# Reshaping a minibinder for a phage head-tail connector protein

The target is the phage gp6-like head-tail connector protein from Staphylococcus pseudintermedius.

Target sequence: MLTLELEDVKNRLRIDHDFDDAEIKGLIQASEQEIQGAVSGYKKADAFYEDNALYRLAVVNQVGHHYESRATTSQFVKHDVAPSSLALIQSLRGAYALWKSDASNTE

Starting binder: SSEEEKREFAKEVLRMARELAEIEDPDDEEEFQALLRMAQILLKFVNGPLSEEEIEEARKKIKEILEEAKEKKAN

In silico complex, binder last:
């Protein structure tokens, strides 16, 4: 089962060492902000993201993208999203709009 | 109404995606591909007006994805 805990993220990305743990933790936080920014923007939407498997997958995929890009040529990577993350983000944007339109859900 | 049907379908897709992710699966790539397929179906549903027949077809496809994952786990 995929979670956003460091060890689960490392297992999904097939990272079997501890040398980059601090950097990976930072990438998880940055990727969560990036995905949430793309999906819900500045709105508080914690309930939408809680237990959301598509969201977790989008974050992990983005972490992997940044981690691999950092290891090769970090000075050329400014604003990049993996192709599978784009499909996940677009799906989450639609689901978020529908979730938000439900009167029982808050911003 | 169409908006309510879209909301209920989106909730159903997210629930089934959560159920899929809770299955112990030694092949994470298969789980990723199944979740991506669910997301692609949801995207088509959210972006277009769909008839009740198309909505039901999409529900069947989402359920098939989940059941296929359960069958692989059982084997």
């Amino acid at each position: 089962m995929l979670t956003l805990e460091l060890e689960d993220v490392k297992n999904r990305l097939r990272i079997d060492h501890d040398f980059d743990d601090a950097e990976i933790k930072g990438l998880i936080q940055a990727s969560e902000q990036e995905i949430q920014g793309a999906v819900s923007g500045y709105k508080k939407a914690d309930a939408f993201y809680e237990d959301n498997a598509l969201y977790r997958l989008a974050v992990v995929n983005q972490v992997g993208h940044h981690y691999e890009s950092r290891a090769t040529t970090s000075q050329f990577v400014k604003h990049d999203v993996a192709p599978s993350s784009l499909a996940l983000i677009q799906s989450l944007r639609g689901a978020y709009a529908l979730w938000k339109s439900d009167a029982s859900n808050t911003e | 109404s169409s908006e309510e049907e879209k909301r209920e379908f989106a909730k159903e897709v997210l629930r089934m995606a959560r159920e899929l992710a809770e299955i112990e699966d030694p092949d994470d790539e298969e789980e990723f591909q199944a979740l991506l397929r669910m997301a692609q179906i949801l995207l088509k549903f959210v972006n277009g007006p769909l008839s009740e027949e198309e909505i039901e077809e999409a529900r069947k496809k989402i359920k098939e994805i989940l059941e296929e994952a359960k069958e692989k786990k059982a084997n």

All structures and binding outcomes here come from computation, not from measurement.

## The helix faces around target L54

The first variant carries the binder swaps L14->M, L35->Q and A39->L, and its predicted affinity is far down. In the starting design, all three positions rest against target L54. L14 reaches it from helix 1, while on helix 2, L35 also touches target L57 and the backbone of A39 hydrogen-bonds to target S91. The variant has no reliable bound arrangement. Added bulk or a polar amide could disturb this nonpolar cluster, but the effects cannot be separated.

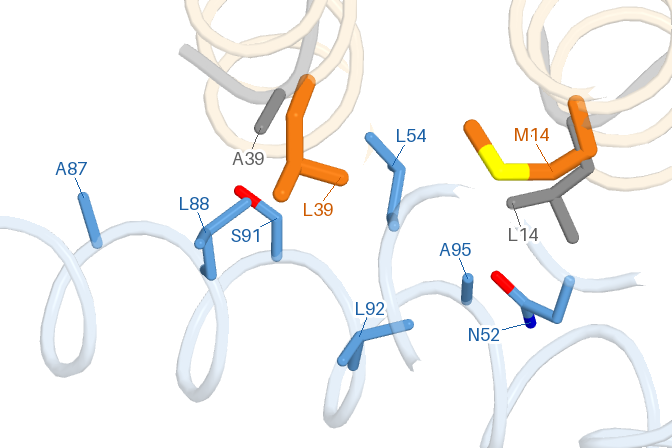
L14->M and A39->L are laid onto the earlier design's pose near target L54 and S91, with old side chains gray, new ones orange and target residues blue. These views use one predicted model apiece and draw its polar contacts as dashes; a bond that most other predictions lack is treated as absent in the text.

With F32->V, L42->N and V46->I, the binder is predicted to grip the target far worse. The original residues line helix 2, with F32 against target R12 and L57, L42 against S91, and V46 against G94. No placement of the variant is convincing, so the loss cannot be traced to one contact.

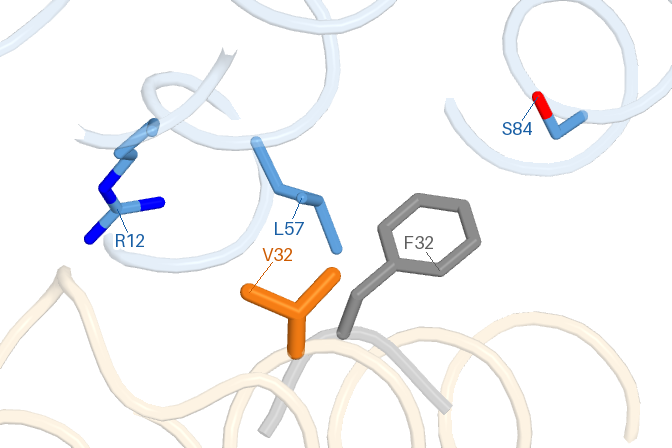
F32->V is shown with target R12, L57 and S84.

Next, helix 1 is changed by E3->D and K11->L, and what follows is a predicted impairment of binding. Binder E3 only grazes target L98 and S101, whereas K11 forms a salt bridge with target D102. Leucine cannot make that charge pair, which is a plausible cause, though the paired swaps and the uncertain docking leave it unproven.

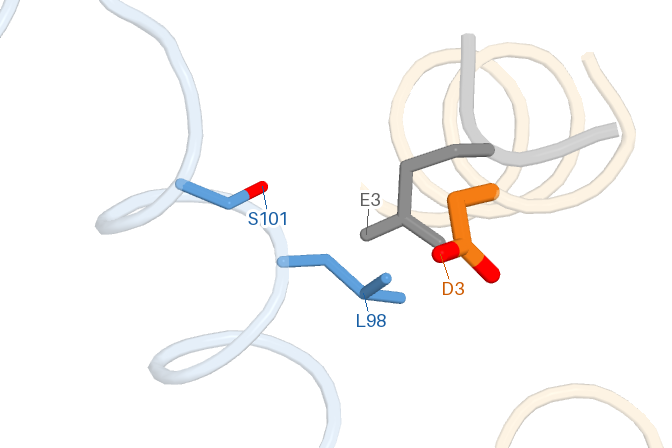
E3->D is shown with target L98 and S101.

For R18->Y alone, predicted affinity drops steeply. Binder R18, on helix 1, lies against D51 in a target loop. Tyrosine replaces a flexible, positive side chain with a rigid, neutral one, and the model no longer settles on a bound position. The contacts do not reveal which difference matters.

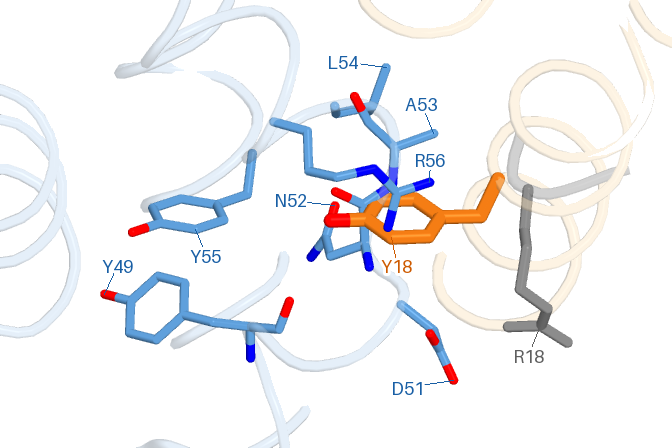
R18->Y is laid onto the earlier design's pose near target D51, A53 and L54.

With L36->V on helix 2, the binder is expected to hold the target less well. Leucine sits against target L88, while valine loses that contact and only brushes target L57. The shorter side chain probably cannot reach far enough into this nonpolar patch.

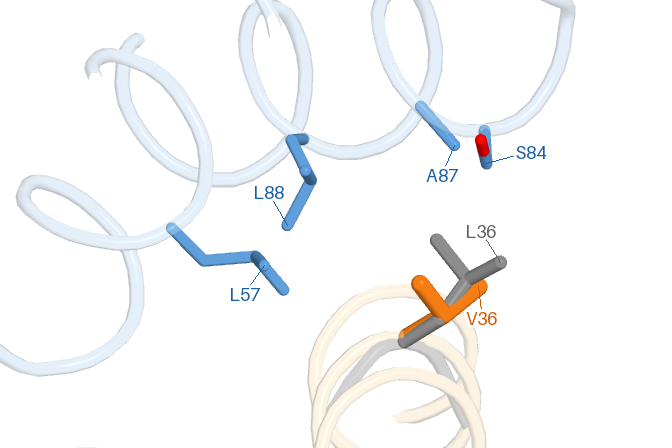
L36->V is shown with target L57, S84 and L88.

The single swap A39->H brings a large predicted impairment. Binder A39 meets target L54 with just a methyl group, and its backbone comes close enough to bond to target S91. With histidine, no dependable complex emerges. The likely lesson is that the two proteins approach too closely here to admit a ring.

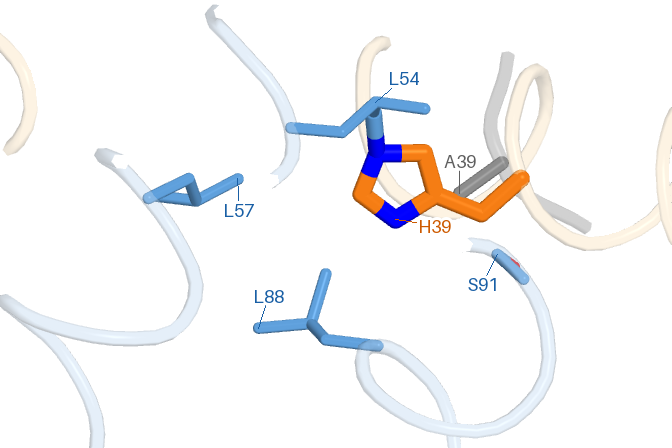
A39->H is shown with target L54, L88 and S91.

For A17->L with E29->L, computed affinity is again far down. Binder A17, on helix 1, is another small residue against target L54, while E29 on helix 2 has no lasting contact. Crowding at position 17 is a reasonable suspicion, but the variant's placement is too uncertain to confirm it. The starting sequence remains the working design.

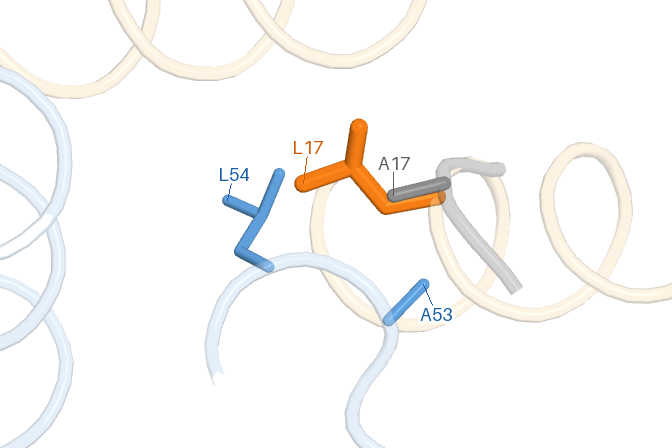
A17->L is laid onto the earlier design's pose beside target A53 and L54.

## Helix 2 along target L88 and S91

With L36->M and V46->T, the binder is predicted to grip the target better. Where leucine meets only target L88, the longer, flexible methionine spans target L57, S84 and L88. Threonine, similar in shape to valine, keeps the contact with target G94. The wider reach of M36 looks like the explanation, although this variant cannot divide the credit. Both swaps enter the working design.

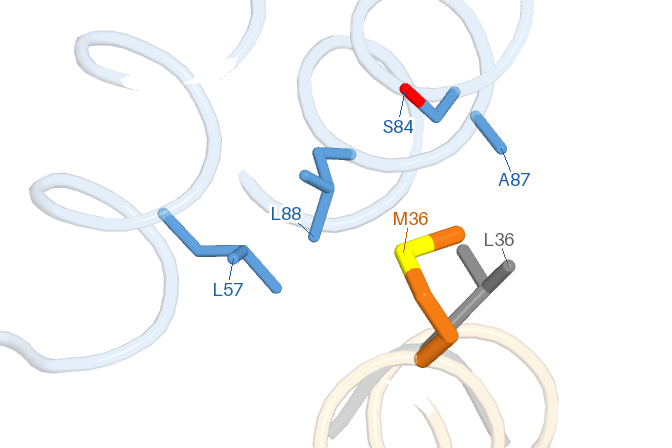
L36->M is shown with target L57, S84 and L88.

The binder is then changed by K11->Q, A39->I and L43->Q, and a severe impairment is predicted. Before the swaps, K11 pairs with target D102, A39 touches L54, and L43 rests on Q90 and S91. The variant removes a charge, enlarges a small residue and makes a nonpolar contact polar. Any of these could explain why it finds no clear seat on the target.

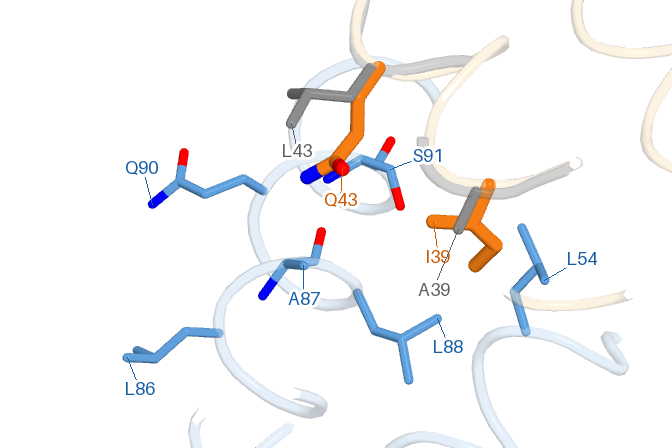
L43->Q and A39->I are laid onto the earlier design's pose near target L54, Q90 and S91.

For E22->G with A39->P, predicted affinity falls a long way. Binder E22, on helix 1, lies against target M1, and A39 against target L54. Glycine gives up a side chain, and proline lacks the amide hydrogen that a helix needs. Weakened helices may be why no trustworthy complex appears.

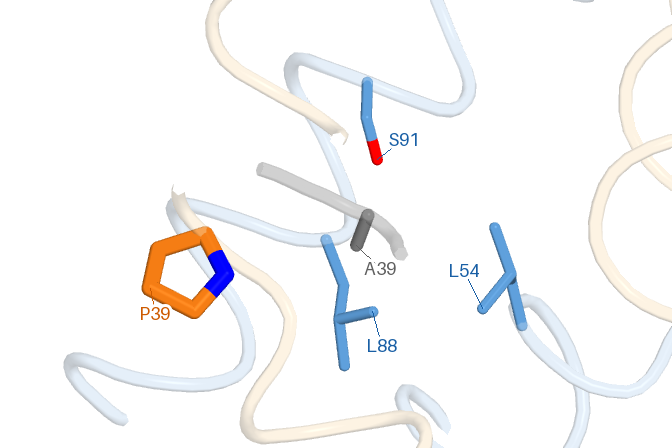
A39->P is laid onto the earlier design's pose near target L54, L88 and S91.

## The loop and helix 2 near target R12 and L57

With D25->K, the modelled grip improves. Position 25 is in the binder's loop between helices 1 and 2, and neither residue there touches the target consistently. Nearby, however, binder D28 gains a salt bridge with target R12. Reversing a charge in this acidic stretch may help indirectly, by adjusting the loop or its electrostatics. K25 joins the working design.

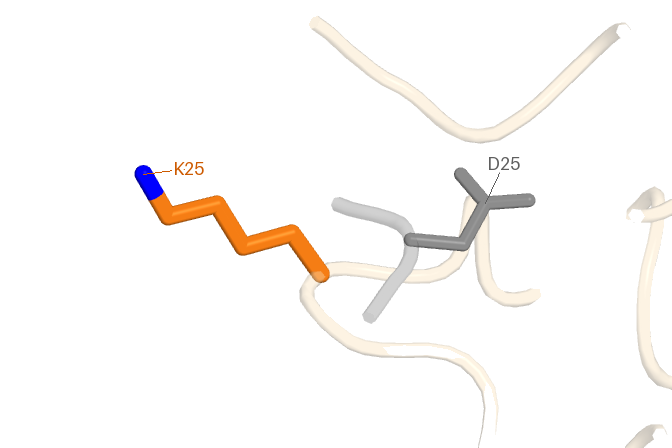
D25->K is shown with no target residue near enough to be drawn.

The binder is next changed by M36->L, and the predicted result is weaker binding. Methionine lies against target L57, S84 and L88, but the restored leucine only skims the latter two. This reversal isolates position 36 and supports the idea that reach matters there, so methionine stays.

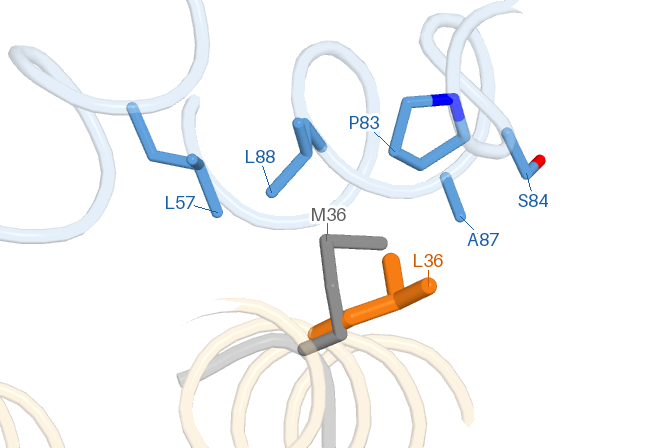
M36->L is shown with target L57, S84 and L88.

For D28->F, predicted affinity is up. Aspartate, near the start of helix 2, both touches target R12 and forms a salt bridge with it. Phenylalanine gives up the bridge but lies against target N11 as well as R12. A broad ring can cover amide and guanidinium groups, which may be worth more than an exposed charge pair competing with water. The working design takes F28.

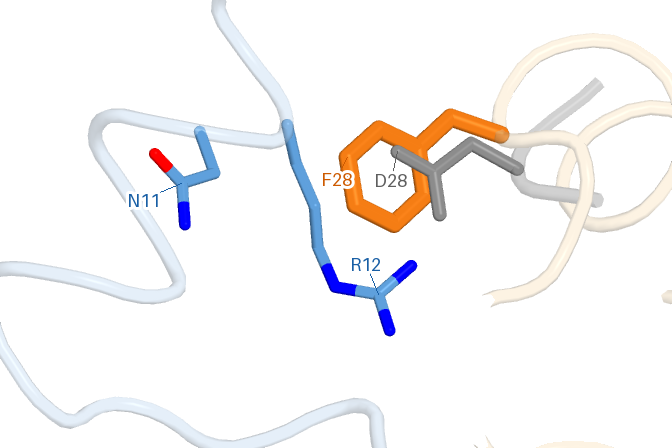
D28->F is shown with target N11 and R12.

With F32->Q, the binder is predicted to grip about as well as before. In the working design F32 rests on target L57, and glutamine preserves that contact. An aromatic ring therefore seems dispensable here, perhaps because glutamine's methylene groups offer enough surface. With no clear gain, F32 is retained.

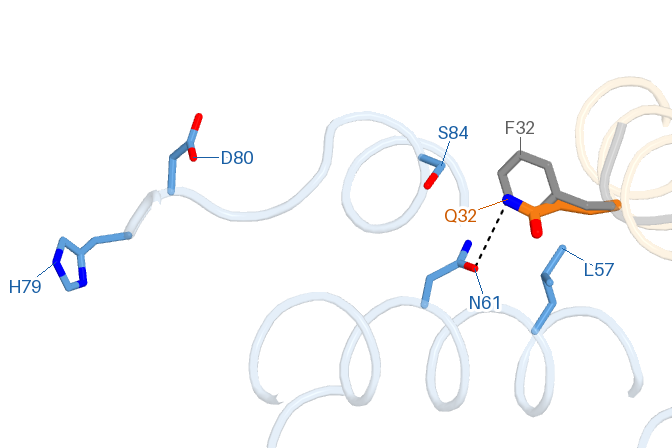
F32->Q is shown with target L57, N61 and S84.

## Contacts toward the rim of the site

The swaps K6->N, E29->A and L42->N lead to a large predicted impairment. Binder K6, on helix 1, lies along target L98, which the shorter asparagine scarcely reaches. Position 29 stays out of steady contact. N42 trades leucine's packing against target S91 for a hydrogen bond, while binder R7 loses its hydrogen bond to target S101. The new polar contact apparently fails to repay these combined losses.

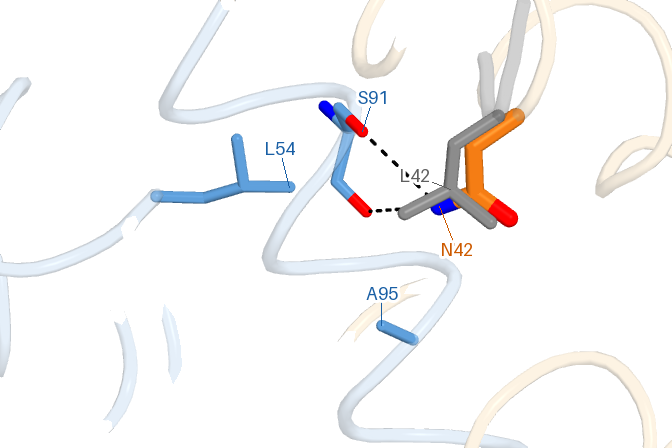
L42->N is shown with target L54, S91 and A95.

For R18->F with F28->R, computed affinity is down. Binder F18 still touches target D51, so a ring at this position does not always unseat the binder. R28 hydrogen-bonds to target N11 and stays against R12, but it now puts two positive charges close together. That repulsion is a likely cost, although F18 may also contribute.

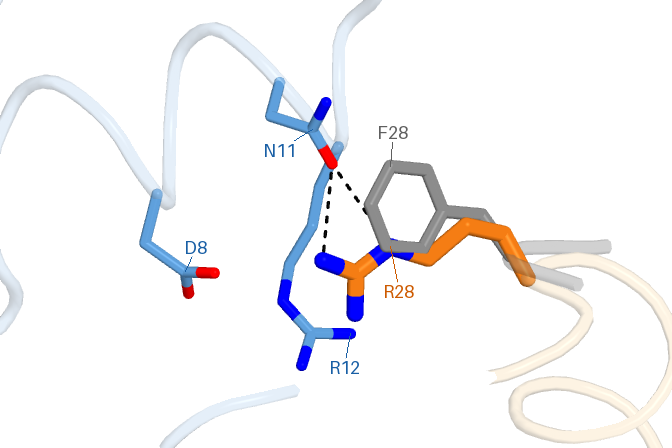
F28->R is shown with target D8, N11 and R12.

With F28->Y, F32->S and A39->Y, the expected grip is far worse. Their contacts in the working design, with target N11 and R12, L57, and L54 and S91 respectively, give way to an ill-defined complex. Tyrosine at 39 fits the earlier suggestion of crowding, but the other two swaps cannot be judged separately.

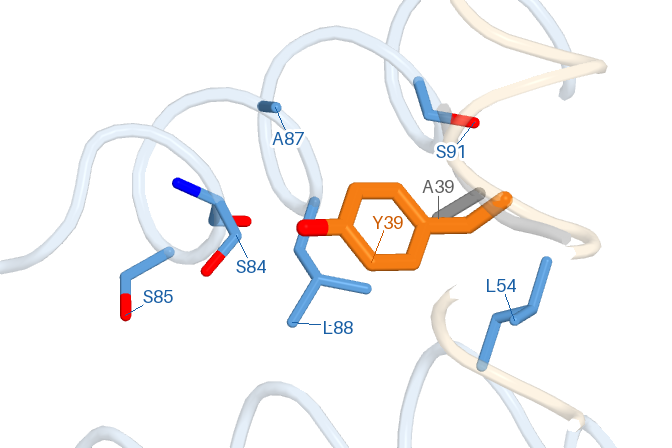
A39->Y is shown with target L54, L88 and S91.

The binder is changed by E3->L, R18->H and E29->L, and what follows is a predicted enhancement. In the working design, E3 hydrogen-bonds to target S101, whereas L3 only grazes L98 and S101. Binder R7 now packs against S101 and gains a hydrogen bond to its backbone. H18 keeps the contact with target D51, and L29 has no lasting one. The closer fit of R7 may explain the gain, though no single swap can claim it. All three are carried forward.

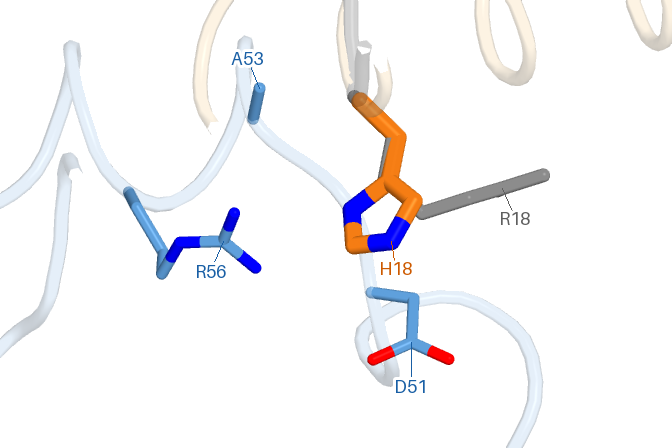
R18->H is shown with target D51, A53 and R56.

## The whole interface

The best design overall carries E3->L, R18->H, D25->K, D28->F, E29->L, L36->M and V46->T. It is predicted to bind far better than the starting binder, and its modelled interface is well defined.

Final binder: SSLEEKREFAKEVLRMAHELAEIEKPDFLEEFQALMRMAQILLKFTNGPLSEEEIEEARKKIKEILEEAKEKKAN

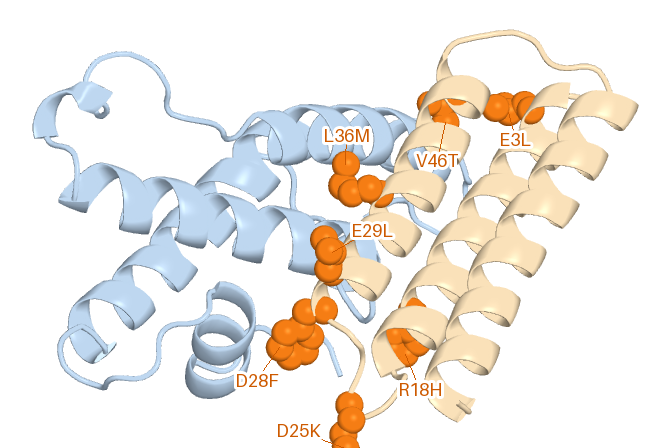
The whole final complex has the target in pale blue and the binder in pale orange, with side chains that differ from the start as orange spheres.

The predictions favor a nonpolar center, with binder L14, A17, L35 and A39 gathered around target L54. Position 39 appears to need a small, helix-friendly residue, since every variant that replaces its alanine fares far worse. Position 36 does best with methionine's long reach to target L57 and L88. L42, L43 and T46 continue the contact along target Q90, S91 and G94, while position 32 accepts either phenylalanine or glutamine.

Around this center, the models favor phenylalanine at binder position 28 over target N11 and R12, and lysine at loop position 25. The best design also pairs binder E31 with target R12, sets H18 against D51, and bonds the backbone of A21 to that of L2. Long, positive side chains hold the other edge, with binder K6 on target L98, R7 bonded to S101, and K11 paired with D102.

The clearest things to avoid, by these predictions, are bulk at binder position 39, a shorter side chain at 36 and tyrosine at 18. Combined swaps also suggest caution about placing a positive charge against target R12, removing the charge that faces D102, or replacing the interface leucines with polar residues.